The target was a DUF3263 domain-containing protein from an unclassified Rhodococcus.

Target sequence: MLLKSDRAILDFALKWLPWGGGSDEDIMVGFGLSAVQFYSRLQAFLDSGARPQDLNETNVVELYRLCNSHLAQVRRLRK

Starting minibinder: SKEEEKLIKKDVKEAKKGLKEVKAKGEAKSLMHLVVDAAAEDENLKNALKAAKRLNEVEKVLSDYFKKNGIKEDPRAAAIPFFARRQKVN

The two are predicted to dock like this:
């Protein structure tokens, strides 16, 4: 059983996944999280191994790419 | 191909020009959300949008969808922010 907040983060990420992820503004409004916090939490969820039935392997690979893309962008800006 | 890349570059320039107009009307975010929400609920729409490479192709897909569903928005105005967003996320 998923935590309610992890379910909501997953649903939002899946909705925007084909289009490059949601905006930082939508993430803050919807979750009260920065982009770093959102994608770090999503990545931690994926690392936990939890796989609800509507989350197939293709989406998992794409979600990892999404997380890595946004987290790498933040690291580039901080350097 | 080189020919396809040249055409897409022209589409990007056109979308950037149109995006100024859509943003001036305050519609860019609402139209983007309309398209993304619709694609989340309609797998055929999602797949058609994923396959559409050109701005005119995105516009055609949205035009057909809006007509079928009685949506009164301008398909071109919706296609512009959607297309521009996709080009940034290569």
């Amino acid at each position: 059983m998923l935590l309610k907040s992890d379910r909501a983060i997953l649903d939002f990420a899946l909705k925007w996944l084909p289009w490059g992820g949601g905006s930082d503004e939508d993430i803050m409004v919807g979750f009260g999280l920065s982009a770093v916090q959102f994608y770090s939490r999503l990545q931690a969820f994926l690392d936990s191994g939890a796989r609800p039935q509507d989350l197939n392997e293709t989406n998992v690979v794409e979600l990892y790419r999404l997380c890595n893309s946004h987290l790498a962008q933040v690291r580039r800006l901080r350097k | 191909s080189k020919e396809e890349e040249k055409l897409i570059k022209k589409d990007v320039k056109e979308a950037k020009k149109g995006l100024k107009e859509v943003k001036a009307k305050g519609e860019a975010k609402s139209l983007m959300h309309l398209v993304v929400d619709a694609a989340a609920e309609d797998e055929n729409l999602k797949n058609a949008l994923k396959a559409a490479k050109r701005l005119n192709e995105v516009e055609k897909v949205l035009s057909d969808y809006f007509k079928k569903n009685g949506i009164k928005e301008d398909p071109r105005a919706a296609a512009i922010p959607f297309f521009a967003r996709r080009q940034k996320v290569n």

All structures and changes in binding described here were computed, not measured.

## Mutant 1: V36Q/K46D

Under V36Q/K46D, interaction with the target was predicted to be strongly disfavoured relative to the starting design, the first baseline. Binder Val36 had nestled against target Lys15, Trp16 and Trp19, and binder Lys46 against Trp19. The mutant could not be placed reliably, perhaps because polar groups suited this aromatic patch poorly.

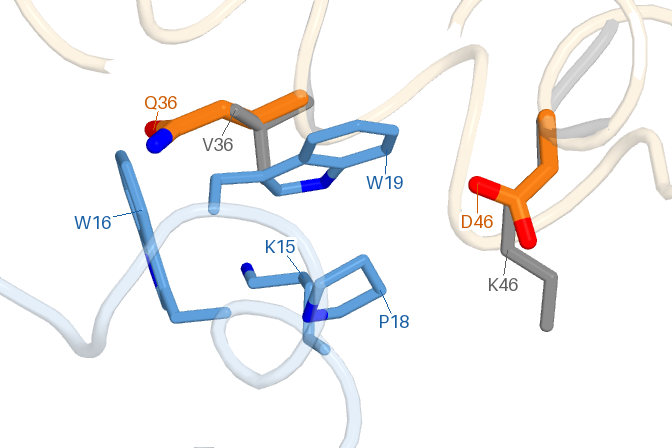
V36Q/K46D overlaid on the earlier pose, with old side chains gray, new ones orange, and target Lys15, Trp16, Pro18 and Trp19 blue. Only one of the repeated predictions is pictured each time, with dashes for its possible hydrogen bonds; the description keeps to bonds found in a majority of the models.

## Mutant 2: D37V/L49A

The predicted effect of D37V/L49A on target engagement was a large reduction. Valine could not replace the salt bridge from Asp37 to target Lys15, and alanine offered less surface than Leu49 to target Trp19. Either loss might explain the absence of a well-defined pose.

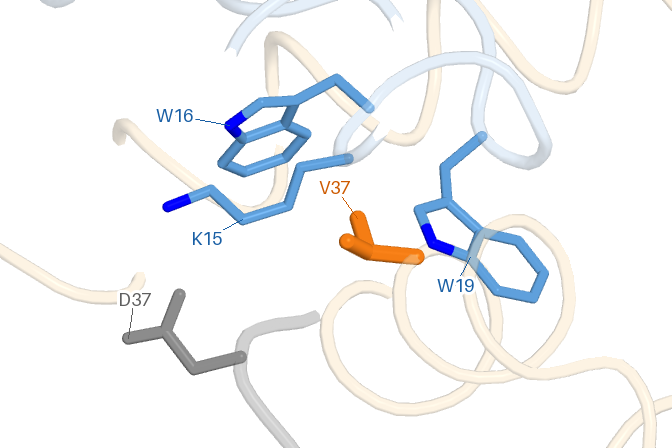
D37V overlaid on the earlier pose, beside target Lys15, Trp16 and Trp19.

## Mutant 3: K29Q/H33F

Compared with the baseline, K29Q/H33F produced looser predicted binding. Target Asp26 had formed a salt bridge with Lys29 and a hydrogen bond with His33, which also touched target Trp16. The new pose was uncertain, but removing both the charge and the hydrogen-bonding ring probably left Asp26 poorly partnered.

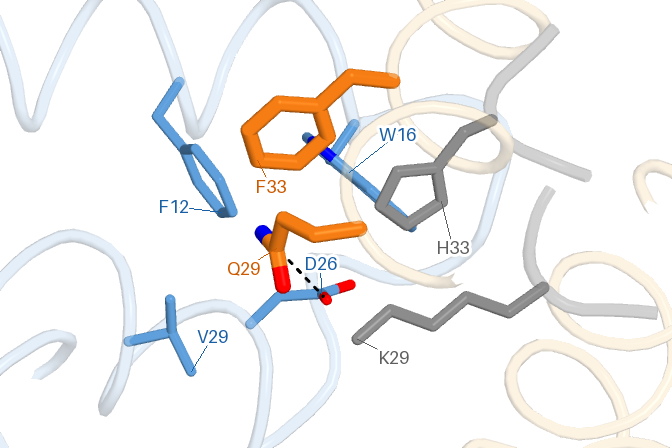
K29Q/H33F with target Phe12, Trp16, Asp26 and Val29.

## Mutant 4: K29Y/F82Y

Under K29Y/F82Y, the modelled interaction was heavily disfavoured, and no dependable pose emerged. Tyr29 lacked the charge that had paired with target Asp26. Tyr82 added a hydroxyl to a ring that had rested against target Trp19, a possible liability if buried without a partner.

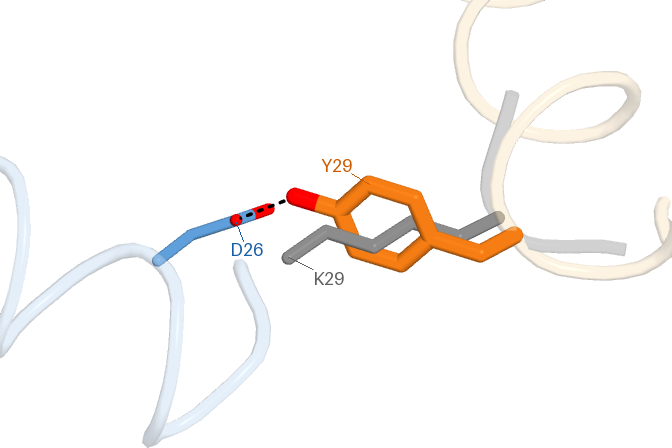
K29Y with target Asp26.

## Mutant 5: V36F/R85Y

With V36F/R85Y, predicted engagement fell far below the baseline. Phenylalanine may have been too bulky for the niche Val36 filled among target Lys15, Trp16 and Trp19. The second mutation removed the arginine that had hydrogen-bonded to the backbone of target Gly21. The mutant's placement was too uncertain to reveal new contacts.

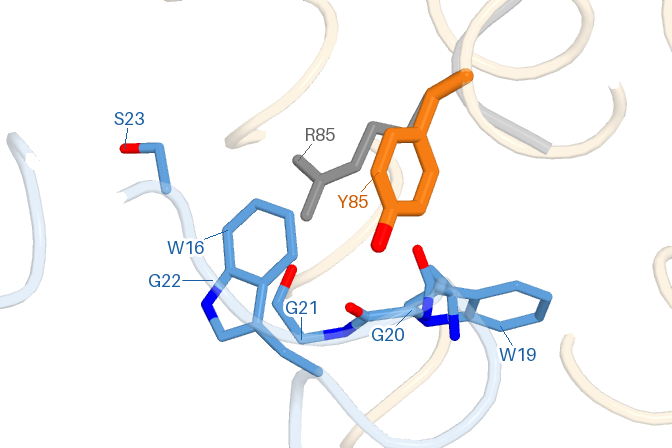
R85Y overlaid on the earlier pose, near target Trp16 and the stretch from Trp19 to Ser23.

## Mutant 6: V36A

V36A produced looser computed binding than the baseline, with no clear pose. This single mutation suggested that hydrophobic character alone was insufficient at position 36: valine's two methyl groups probably supplied needed contact with target Lys15, Trp16 and Trp19.

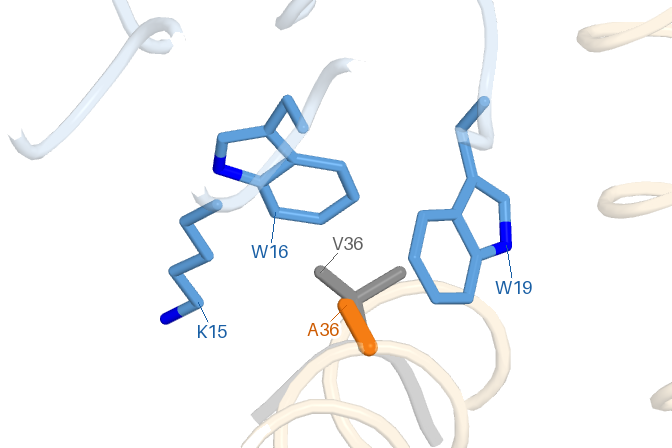
V36A with target Lys15, Trp16 and Trp19.

## Mutant 7: R86Q/V89I

Under R86Q/V89I, interaction was predicted to be favoured, and this mutant became the baseline. Arg86 had only grazed target Trp19, whereas Gln86 settled against it. Ile89 kept no consistent contact where Val89 had touched target Gly20, while binder Arg85 gained one with target Trp16. Fuller coverage of the tryptophans may have explained the gain, though neither mutation was tested alone.

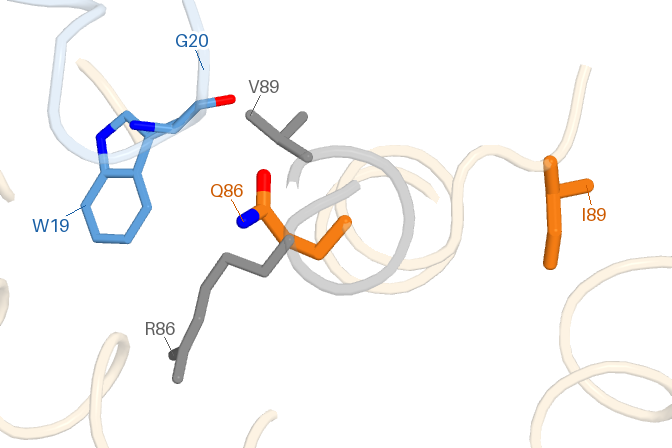
R86Q/V89I with target Trp19 and Gly20.

## Mutant 8: M32Q/R85L

The effect of M32Q/R85L on predicted engagement was an improvement, and both mutations were carried forward. Gln32 lay against target Trp16, as methionine had. Arg85 had touched Trp16 and hydrogen-bonded to the target backbone at Trp19 and Gly21; Leu85 gave up those bonds but contacted both tryptophans. Nonpolar packing may have outweighed the lost bonds, although Gln32 could also have contributed.

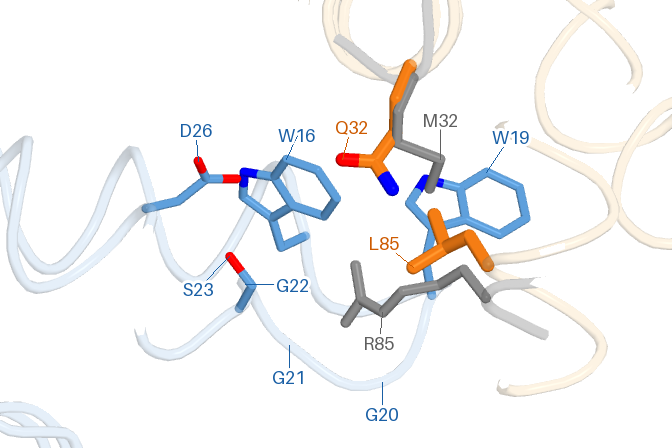
M32Q/R85L with target Trp16, Trp19 to Ser23, and Asp26.

## Mutant 9: A40P/K50R

Compared with the new baseline, A40P/K50R produced much looser predicted binding and an unresolved pose. Ala40 had met target Lys15, and Lys50 had flanked target Trp19. Arginine preserved the charge, whereas proline tends to disrupt helices, making Pro40 in the binder's second helix the likelier, but unproven, cause.

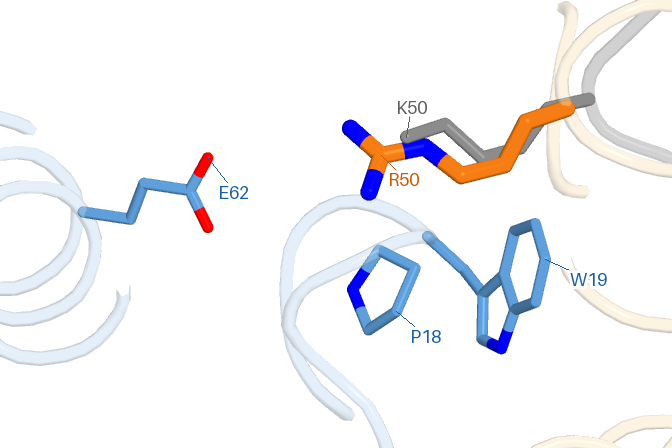
K50R with target Pro18, Trp19 and Glu62.

## Mutant 10: F82Y/L85V

Under F82Y/L85V, the computed interaction was strongly disfavoured, with no trustworthy placement. Phe82 had contacted target Trp19, and Leu85 both Trp16 and Trp19. The shorter valine may have fallen short of the rings, and the tyrosine hydroxyl was again a possible burden.

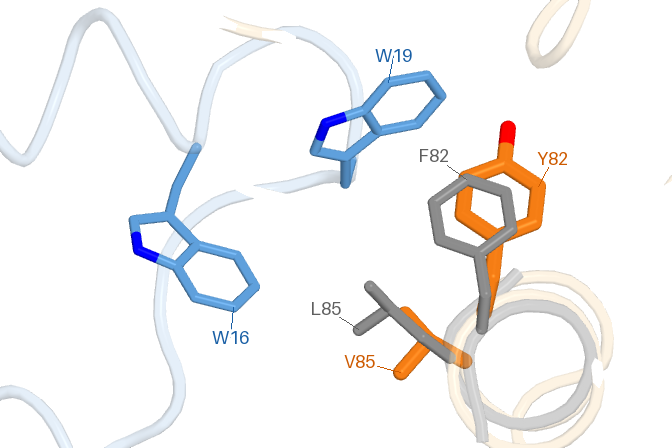
F82Y/L85V overlaid on the earlier pose, beside target Trp16 and Trp19.

## Mutant 11: K29A/V36I

Predicted engagement with K29A/V36I was reduced relative to the baseline. Ile36 retained valine's contacts with target Lys15, Trp16 and Trp19, and binder Gln86 regained a lapsed contact with Trp19. Ala29, however, had no lasting partner, so the missing salt bridge to target Asp26 was the more evident cost.

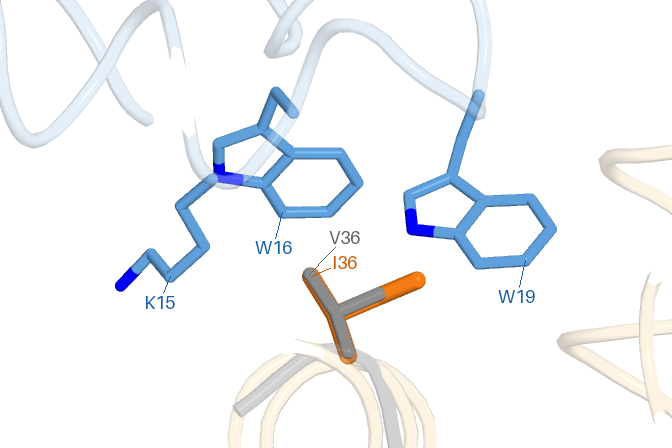
V36I with target Lys15, Trp16 and Trp19.

## Mutant 12: Q32L/K46T

Q32L/K46T produced roughly equivalent predicted binding, and the baseline was kept. Leu32 preserved the contact with target Trp16, and Thr46 those with target Pro18 and Trp19, although binder Leu85 lost touch with both tryptophans. Positions 32 and 46 appeared tolerant, unless opposing effects had cancelled.

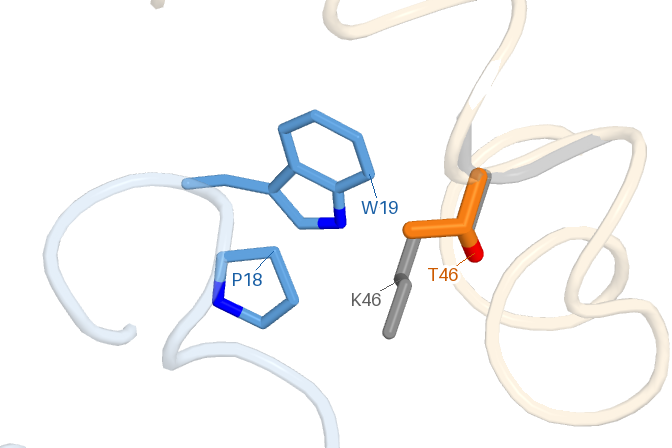
K46T with target Pro18 and Trp19.

## Mutant 13: K29E/V36I

Under K29E/V36I, interaction was predicted to be sharply disfavoured. Glu29 replaced a salt bridge with a negative charge close to target Glu25 and Asp26. Ile36 kept the contacts of valine, and Gln86 reached target Trp19, but binder Lys46 left target Pro18 and Leu85 left both tryptophans. This mutant differed from the less impaired K29A/V36I only at position 29, pointing to charge repulsion as the added penalty.

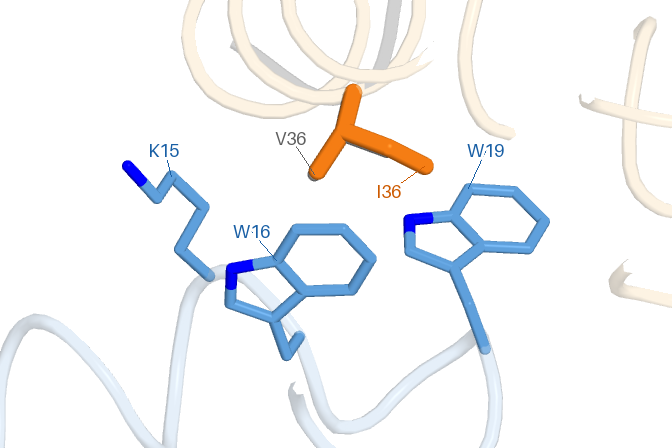
V36I with target Lys15, Trp16 and Trp19.

## Mutant 14: V36N/F82Y

The modelled effect of V36N/F82Y on engagement was a steep decline, and the pose was indeterminate. Asn36 put an amide where valine had met target Lys15, Trp16 and Trp19, while Tyr82 added a hydroxyl to another neighbour of Trp19. Both plausibly made a nonpolar contact too polar.

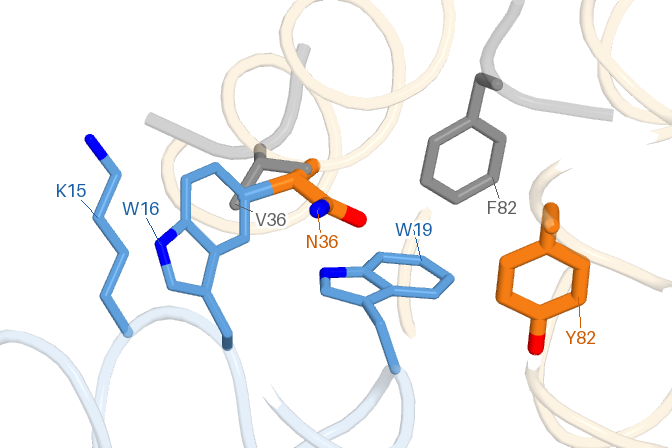
V36N/F82Y with target Lys15, Trp16 and Trp19.

## Mutant 15: V36R

V36R produced far looser predicted binding than the baseline, and the binder adopted a different pose. Instead of sitting among target Lys15, Trp16 and Trp19, Arg36 touched target Pro18 and formed a salt bridge with Glu62, close to the like-charged Arg65. The original niche apparently could not accommodate a long, charged side chain.

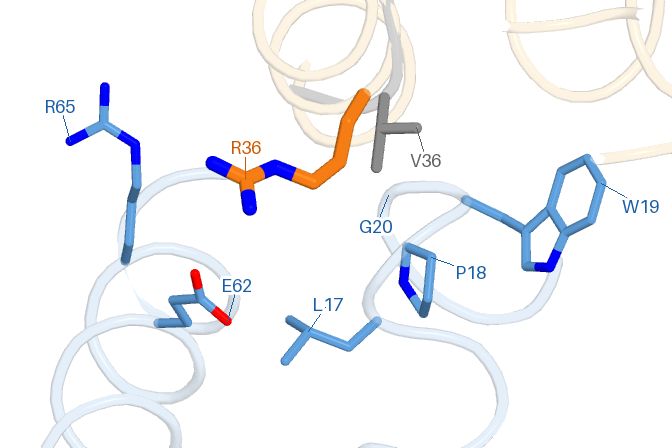
V36R with the old binder overlaid on the new pose, near target Leu17 to Gly20, Glu62 and Arg65.

## Mutant 16: L85F

Under L85F, interaction was predicted to be favoured, and the mutation was retained. Leu85 had touched target Trp16 and Trp19; Phe85 contacted only Trp16, while binder Gln86 took up contact with Trp19. The broad aromatic ring may have complemented Trp16 better than leucine did.

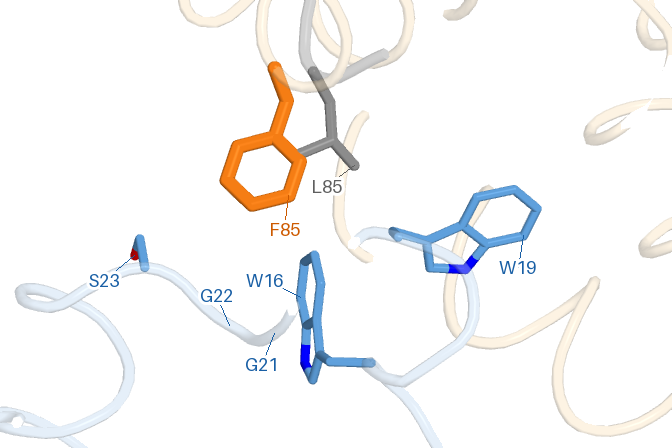
L85F with target Trp16, Trp19, Gly21, Gly22 and Ser23.

## What the predictions favoured

The best design combined M32Q, R85F, R86Q and V89I. Its interface was modelled with confidence, and its predicted binding was far better than that of the starting design.

Final sequence: SKEEEKLIKKDVKEAKKGLKEVKAKGEAKSLQHLVVDAAAEDENLKNALKAAKRLNEVEKVLSDYFKKNGIKEDPRAAAIPFFAFQQKIN

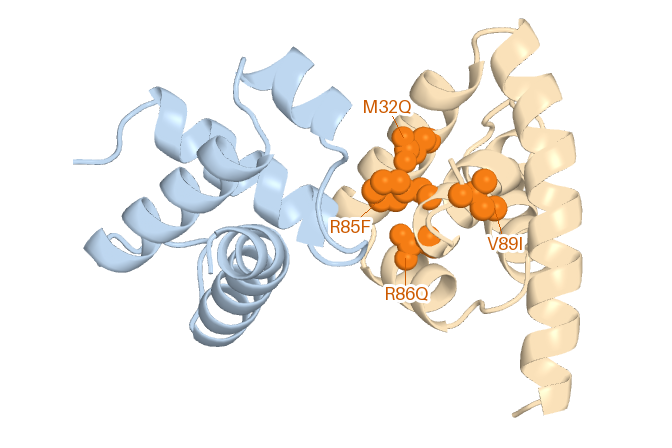
The final complex, with the target pale blue, the binder pale orange, and side chains that differ from the start as orange spheres.

The predictions favoured a binder that enclosed the target's two tryptophans. Binder Gln32, His33 and Phe85 covered Trp16, while Lys46, Leu49, Lys50, Phe82 and Gln86 surrounded Trp19. Position 85 did best with phenylalanine, whereas 32 and 46 seemed more permissive. Val36 touched both rings, and its compact, branched, nonpolar side chain was never bettered.

Complementary charges bordered this core. Binder Asp37 paired with target Lys15, against which Ala40 also rested. Binder Lys29 formed salt bridges with target Glu25 and Asp26 and a hydrogen bond with Ser23, while His33 hydrogen-bonded to Asp26.

The clearest things to avoid were a negative charge at position 29 and alanine or arginine at 36. Evidence from paired mutations also argued, less directly, against a neutral residue at 29, polar or bulky residues at 36, proline at 40 and tyrosine at 82.